The YcfA-like protein from Cyanobacteriota poses a mixed chemical problem: one site combines aromatic side chains on a helix with strands bearing arginines, polar groups and aliphatic patches. The binder that must complement them is an antibody Fv, with residues numbered sequentially along each chain. All structures and binding outcomes here come from computed models rather than measurements.

Target: MTKLTKLVKRFLSEPSELRFSEVYSLLNAFGYQEIRSSGSHHIFRNAQGQNLVVPKTGGKMVKRTYIKQIVYFLELEKWYAEHQDET

Starting design: VH: EVQLVQSGAEVKKPGASVKVSCKASGYNFPFFSMHWVRQAPGQGLEWIGYILPLNGDTTYRRKFQGRVTMTADTSTSTVYMELSSLRSEDTAVYYCARDLNVMSDQFSFDYWGQGTLVTVSS VL: DVQVTQSPSSLSASVGDRVTITCRSSQSVIDIFGINLLSWYLHKPGKAPQLLIYEASLRLSGVPDRFSGSGSGTDFTLTISSLQPEDFATYYCQQSLGGPVTFGQGTKVEIK

Modelled complex:
């Protein structure tokens, strides 16, 4: 199983929280680059110029609510099904 | 293709209500706030408010607070705007408009509905 | 509430002219990320408005490069480097930082 496929699988389990570094890596792999941050809020931008804001809690973590939104928004279930044979 | 398709023109009497629909397609509907903007004859653009379909959160311009209600139906990807206690100055073309940004408050409107003319006359 | 005021209210220009439109906000529109929340729209009668520029200077995909935006804080400019016949329209600036979203009063650009 590739590093990215393992990370997507962690998101699909919808844990109570993930480290911000894991969210950062997933978003980068799906075309979102962090352009700025202010306090706990991190803003990412894709090639179409769309912004996505990710808040951290406790300085390190991203809560389940935002993990679920990322899973849905990036269609990670579909992506995982299409990359299942790489595991 | 992102599309926003609005309900047809309405003619109303003063004191009535109007409910305009905006059906979205071609994107992840719940994650983009939907705004309503109107233009009265000979006037500029006036923002009314927005709804975030994901959770139903709304914000209305103070001028419309108490007269406007916005709702979203995620099963049909449709937003509704209801304006009550209509007056002649509410005669305008009403647009729905999608915020470009995902889960942020930076509101720039990249896709617009075709507009719905609401005429308020006695 | 943040007010935005455009100048001029109208102008006439010929095809090929450089056109500038200014937008001034009553307060800075820079957000917590240092981003100017200022957009420019083109609006033709009978059609929906069309986004040209967002974040003061970012051109939306598919918008011709003759359109450019500049400025920061309170003072902003939309420039059309070489006016084309299809650029006949009313132009609006829009801010979204300070309370409700507000639009400028519009600038009507007439070709000829």
């Amino acid at each position: 199983m590739t590093k990215l496929t393992k990370l997507v699988k962690r998101f699909l389990s919808e844990p109570s929280e993930l480290r911000f570094s894991e969210v950062y890596s997933l978003l980068n792999a799906f075309g979102y680059q962090e352009i700025r941050s202010s306090g706990s809020h991190h803003i990412f931008r894709n090639a179409q110029g769309q912004n996505l804001v990710v808040p951290k809690t406790g300085g390190k973590m991203v809560k389940r609510t935002y993990i679920k939104q990322i899973v849905y928004f990036l269609e990670l279930e579909k992506w995982y099904a299409e990359h299942q044979d790489e595991t | 293709e992102v599309q926003l398709v609005q309900s047809g023109a309405e003619v109303k009497k003063p004191g009535a209500s109007v409910k305009v629909s905006c059906k979205a397609s071609g994107y992840n509907f719940p994650f983009f706030s939907m705004h309503w903007v109107r233009q009265a004859p000979g006037q500029g653009l006036e923002w009314i408010g927005y709804i975030l379909p994901l959770n139903g959160d709304t914000t209305y311009r103070r001028k419309f607070q108490g007269r406007v209600t916005m709702t979203a139906d995620t099963s049909t990807s449709t937003v509704y705007m209801e304006l009550s206690s209509l007056r002649s100055e509410d005669t305008a073309v009403y647009y729905c408009a999608r915020d470009l940004n995902v889960m942020s408050d930076q509101f720039s409107f990249d896709y617009w509905g075709q507009g719905t003319l609401v005429t308020v006359s006695s | 509430d943040v007010q935005v005021t455009q100048s001029p209210s109208s102008l006439s220009a010929s095809v090929g002219d450089r056109v500038t439109i200014t937008c001034r906000s009553s307060q800075s529109v820079i957000d917590i990320f240092g981003i100017n929340l200022l957009s420019w729209y083109l609006h033709k009668p009978g059609k929906a408005p069309q986004l040209l520029i967002y974040e003061a200077s970012l051109r939306l995909s598919g918008v011709p490069d003759r359109f450019s935006g500049s400025g920061s804080g309170t003072d902003f400019t939309l420039t059309i480097s070489s006016l084309q016949p299809e650029d006949f329209a009313t132009y609006y600036c829009q801010q979204s930082l300070g309370g409700p979203v507000t639009f400028g009063q519009g600038t009507k650009v007439e070709i000829k």

Each round makes swaps in the template, the best design so far, and is judged against it.

Round 1. Heavy-chain Phe31 rests against target Gln69, Tyr72 and Phe73, and heavy-chain Arg98 grazes target Gln50. Light-chain Phe33 nestles among target Arg36, Ser37, Ser38, His41, Ile43 and Val53. Does heavy-chain F31A/R98V with light-chain F33S at least match the template?

Prediction: No, it falls far short, with no reliable bound arrangement. Losing two aromatic rings is a plausible cause, though the three swaps cannot be separated.

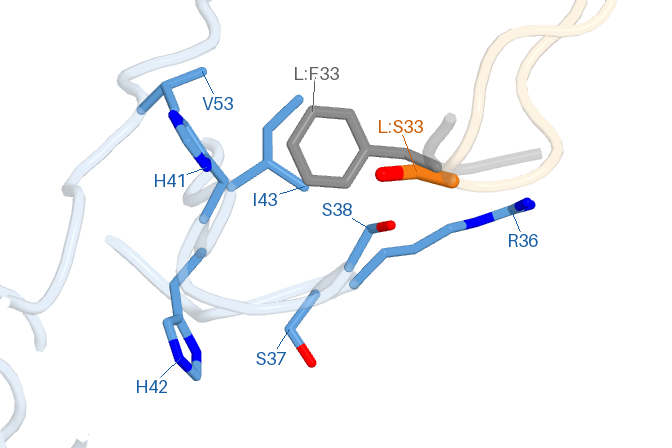
Light-chain F33S overlaid on the template's pose, with the old side chain gray, the new one orange, and target residues including Arg36, His41 and Ile43 blue. Dashes in these pictures mark polar contacts in a single prediction; a bond that most other predictions lack is treated as absent in the text.

Round 2. Heavy-chain Asn28 touches target Phe73 and hydrogen-bonds to its backbone, while heavy-chain Asp57 has no lasting contact. How does N28T/D57G alter the interaction?

Prediction: The modelled interaction is enhanced, and this becomes the template. Thr28 loses the hydrogen bond but touches target Phe73 and Glu75, while Gly57 stays unengaged. Either swap could be responsible.

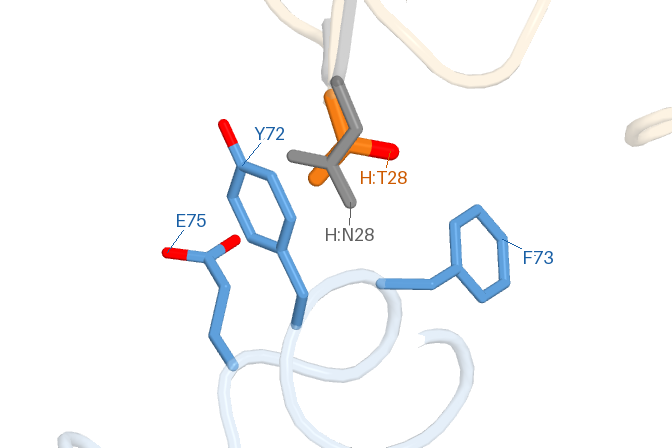
Heavy-chain N28T beside target Tyr72, Phe73 and Glu75.

Round 3. Heavy-chain Pro30 touches target Tyr72. Heavy-chain Val102 meets target Leu52 and Phe73 and pairs backbones with Asn51, and light-chain Phe33 occupies its strand patch. What does heavy-chain P30I/V102W with light-chain F33W do to the interaction?

Prediction: It loosens the computed interaction greatly, leaving no trustworthy docking. The tryptophans may be too bulky, but no swap is tested alone.

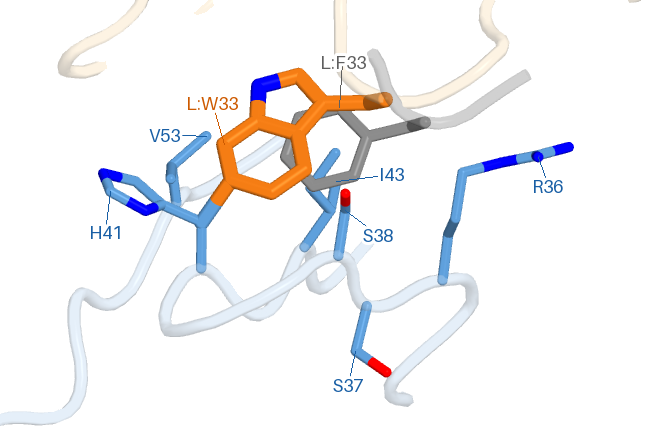
Light-chain F33W among target Arg36, His41, Ile43 and Val53.

Round 4. Light-chain Ile32 lies against target Ser38 and hydrogen-bonds to it through its own backbone. Does I32H weaken binding?

Prediction: No, predicted binding looks unaffected, and the template stays. His32 keeps the hydrogen bond without the packing, suggesting that the backbone matters more here.

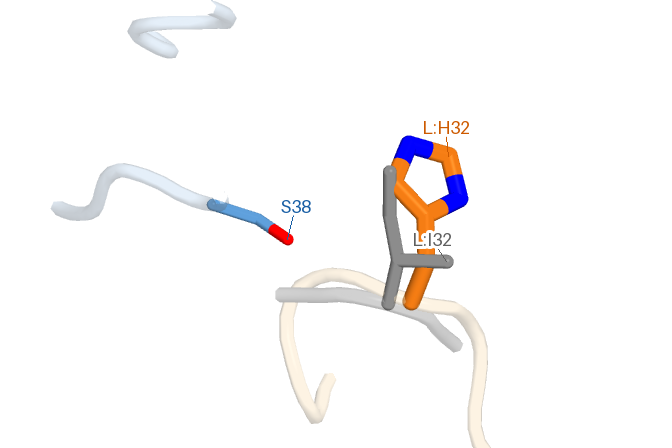
Light-chain I32H beside target Ser38.

Round 5. Heavy-chain Val102 sits against target Leu52 and Phe73. Is V102F tolerated without loss of affinity?

Prediction: Yes, with expected affinity about unchanged, so the template keeps valine. Phe102 retains the old contacts and adds target Tyr32 and Gln50. That glutamine gains a hydrogen bond from the heavy-chain Leu100 backbone but loses touch with heavy-chain Phe32. There appears to be room for a ring, without net benefit.

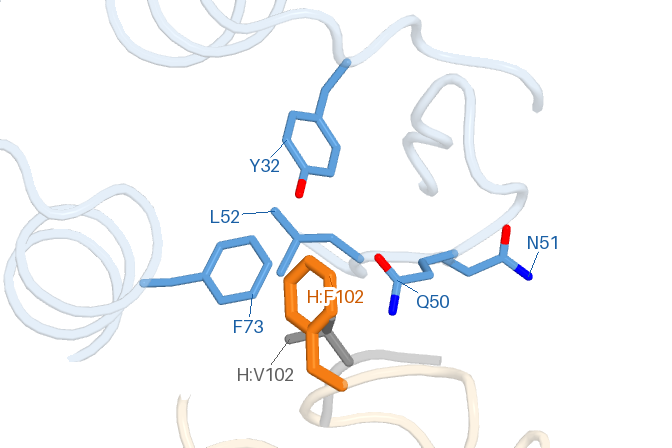
Heavy-chain V102F among target Tyr32, Gln50, Leu52 and Phe73.

Round 6. Light-chain Glu55, in CDR-L2, forms a salt bridge with target Arg45 and a hydrogen bond with target Asn51. Is E55K a gain or a loss for binding?

Prediction: Seemingly a large loss in the model, which finds no dependable placement. Lysine probably turns attraction to Arg45 into repulsion.

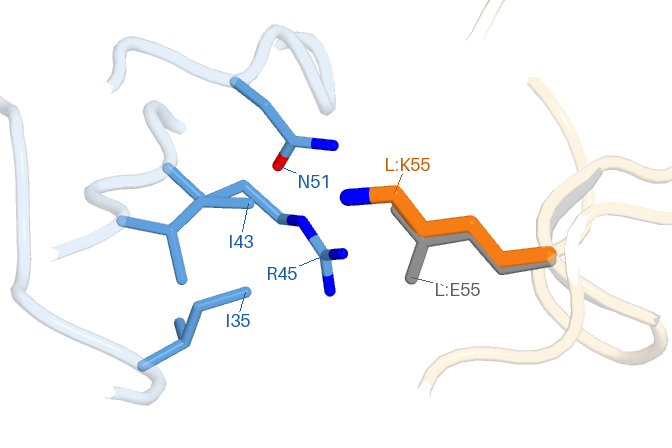
Light-chain E55K overlaid on the template's pose, near target Arg45 and Asn51.

Round 7. Heavy-chain Phe31 lies on the target helix, heavy-chain Leu100 touches target Gly49 and Gln50, and heavy-chain Gln106 hydrogen-bonds to target Asn51. Is F31E/L100V/Q106N at least as good as the template?

Prediction: No, it falls far below, and no convincing complex emerges. A charge against aromatic rings may be costly, and the shorter side chains may miss their partners, but the blame cannot be divided.

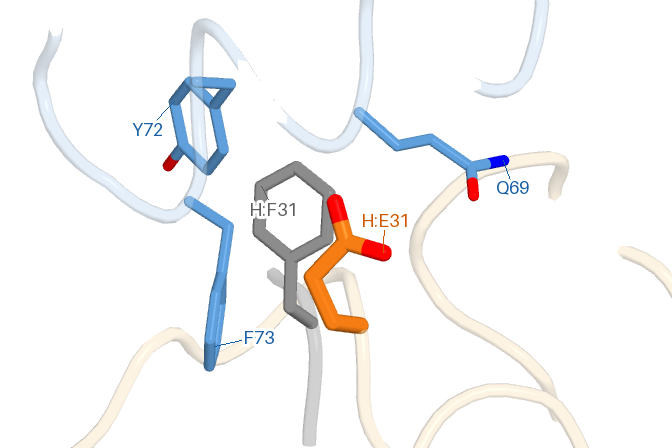
Heavy-chain F31E beside target Gln69, Tyr72 and Phe73.

Round 8. Light-chain Phe33 covers the patch around target Ile43, its backbone hydrogen-bonded to target Arg36. How does F33D alter the interaction?

Prediction: The computed interaction is sharply diminished, with no settled binding mode. Despite the nearby arginine, a small charged group apparently cannot replace the ring's nonpolar surface.

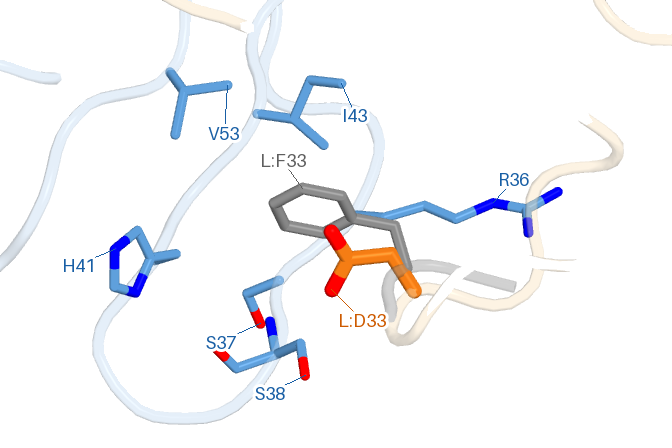
Light-chain F33D overlaid on the template's pose, near target Arg36, His41 and Ile43.

Round 9. The same light-chain Phe33 reaches target His41, Ile43 and Val53. What does F33L do to the interaction?

Prediction: It loosens the modelled interaction severely, and the binder's position becomes uncertain. Hydrophobicity alone seems insufficient, so the ring's flat shape and reach probably matter.

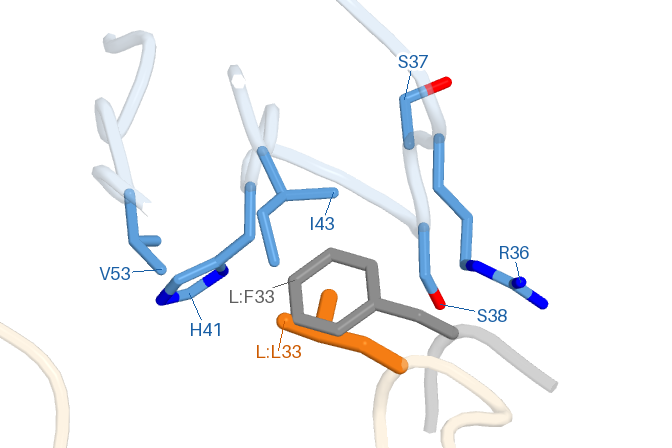
Light-chain F33L among target His41, Ile43 and Val53.

Round 10. Heavy-chain Phe31, in CDR-H1, contacts target Gln69, Tyr72 and Phe73. Does F31K weaken binding?

Prediction: Yes, predicted binding is weaker. Lys31 loses Gln69 but still lies along both rings and hydrogen-bonds to the Phe73 backbone. Neighbouring contacts shift, with heavy-chain Phe32 leaving target Phe73. Lysine's hydrocarbon stem likely replaces the ring only in part.

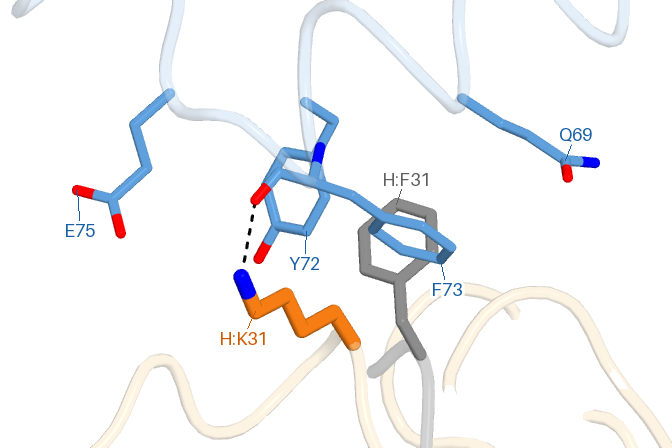
Heavy-chain F31K beside target Gln69, Tyr72, Phe73 and Glu75.

Round 11. Heavy-chain Val102, in CDR-H3, still touches target Leu52 and Phe73. Is V102I tolerated without loss of affinity?

Prediction: Yes, and expected affinity even improves, so the swap enters the template. Ile102 keeps valine's contacts and adds target Tyr32 and Gln50, while the heavy-chain Leu100 backbone bonds to Gln50. Phenylalanine makes these same contacts, so they do not explain the difference. Isoleucine may fit more comfortably by preserving valine's branching.

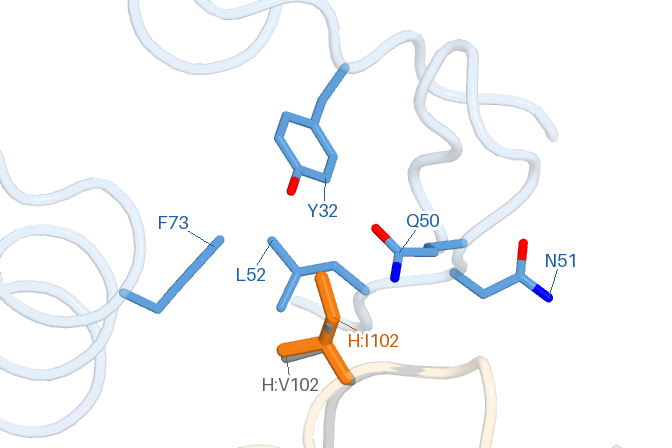
Heavy-chain V102I among target Tyr32, Gln50, Leu52 and Phe73.

Round 12. Heavy-chain Thr28 touches target Phe73, while heavy-chain Ser104 and light-chain Pro100 have no persistent contacts. Is heavy-chain T28N/S104I with light-chain P100R a gain or a loss?

Prediction: Seemingly a gain in computed binding, and all three swaps carry forward. Asn28 regains its bond to the Phe73 backbone, Ile104 settles on target Asn51 and Val53, and Arg100 stays unengaged. Heavy-chain Asn101 and light-chain Tyr54 lose hydrogen bonds to target Asn51 and Gly49, respectively. The added nonpolar packing may outweigh these losses, though its share is unknown.

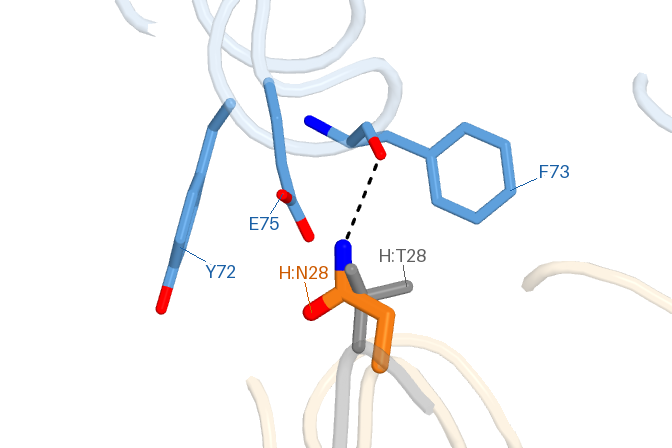
Heavy-chain T28N beside target Tyr72, Phe73 and Glu75.

Round 13. Heavy-chain Asn55 makes no regular contact, while heavy-chain Ile104 covers target Asn51 and Val53. Does N55D/I104P clear the bar set by the template?

Prediction: No, it falls far short. Pro104 only brushes those residues, although heavy-chain Asn101 recovers its contacts with Asn51. Lost packing or a constrained loop could be responsible, as could the new charge.

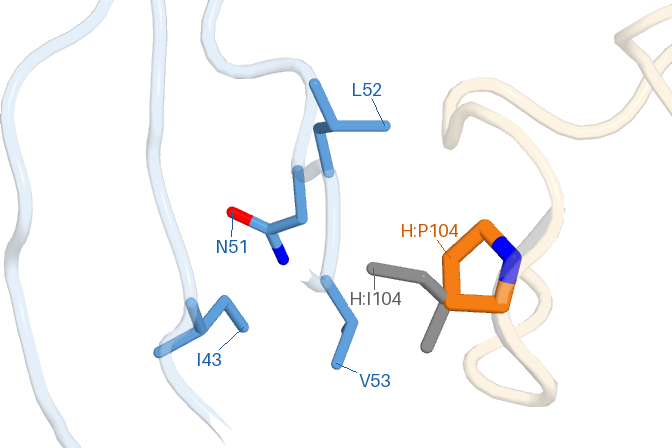
Heavy-chain I104P near target Ile43, Asn51 and Val53.

Round 14. Light-chain Phe33 fills its patch, and both it and light-chain Gly34 hydrogen-bond through their backbones to target Arg36. Light-chain Leu58 skims target Arg45. How does F33Y/G34A/L58F alter the interaction?

Prediction: The modelled interaction is greatly diminished. Tyr33 keeps its backbone bond but loses packing against target Arg36, Ser37 and Val53. Ala34 loses its bond, and Phe58 still only skims Arg45. The added hydroxyl or methyl may displace the loop, though neither is isolated.

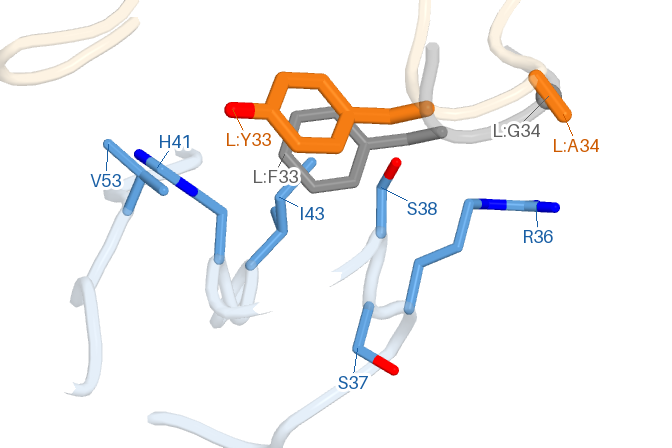
Light-chain F33Y/G34A near target Arg36, Ser38, His41 and Ile43.

Round 15. Heavy-chain Asp99, in CDR-H3, has no stable contact with the target. What does D99N do to the interaction?

Prediction: It tightens the predicted interaction and is kept. Asn99 also stays unengaged, but heavy-chain Asn101 regains packing against target Asn51. Removing the charge may adjust the loop, although the contacts do not establish the cause.

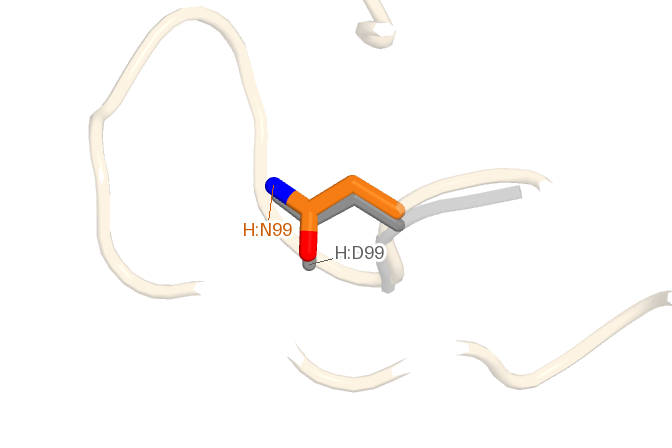
Heavy-chain D99N, with no target residue close enough to draw.

The best design comes from round 15 and is predicted to bind far better than the start. It carries heavy-chain D57G/D99N/V102I/S104I and light-chain P100R.

Final design: VH: EVQLVQSGAEVKKPGASVKVSCKASGYNFPFFSMHWVRQAPGQGLEWIGYILPLNGGTTYRRKFQGRVTMTADTSTSTVYMELSSLRSEDTAVYYCARNLNIMIDQFSFDYWGQGTLVTVSS VL: DVQVTQSPSSLSASVGDRVTITCRSSQSVIDIFGINLLSWYLHKPGKAPQLLIYEASLRLSGVPDRFSGSGSGTDFTLTISSLQPEDFATYYCQQSLGGRVTFGQGTKVEIK

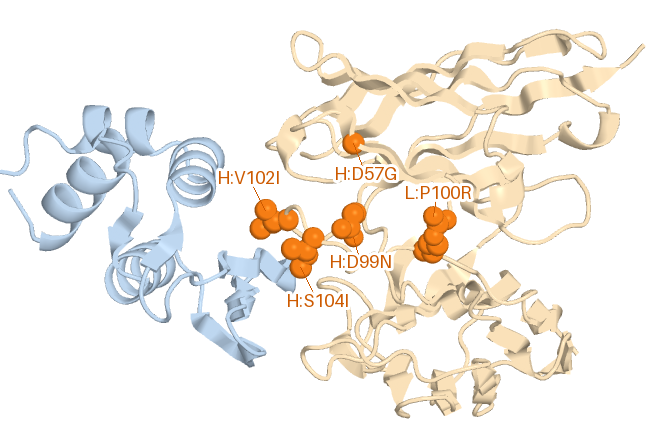
The final complex, with the target pale blue, the binder pale orange, and side chains that differ from the start as orange spheres.

The predictions favor two phenylalanine anchors: light-chain Phe33 on the target's strands and heavy-chain Phe31 against target Tyr72 and Phe73. Between them, they favor branched nonpolar side chains, namely heavy-chain Ile102 and, less certainly, Ile104, with neutral Asn99 in the same loop. The favored polar contacts include acidic light-chain Glu55 facing target Arg45, and backbone hydrogen bonds to target Arg36, Ser38 and Asn51. The models argue against charging either anchor, trading the light-chain ring for leucine, or reversing the salt bridge. Larger rings at light-chain position 33 and proline at heavy-chain position 104 also look risky, though they appear only alongside other swaps.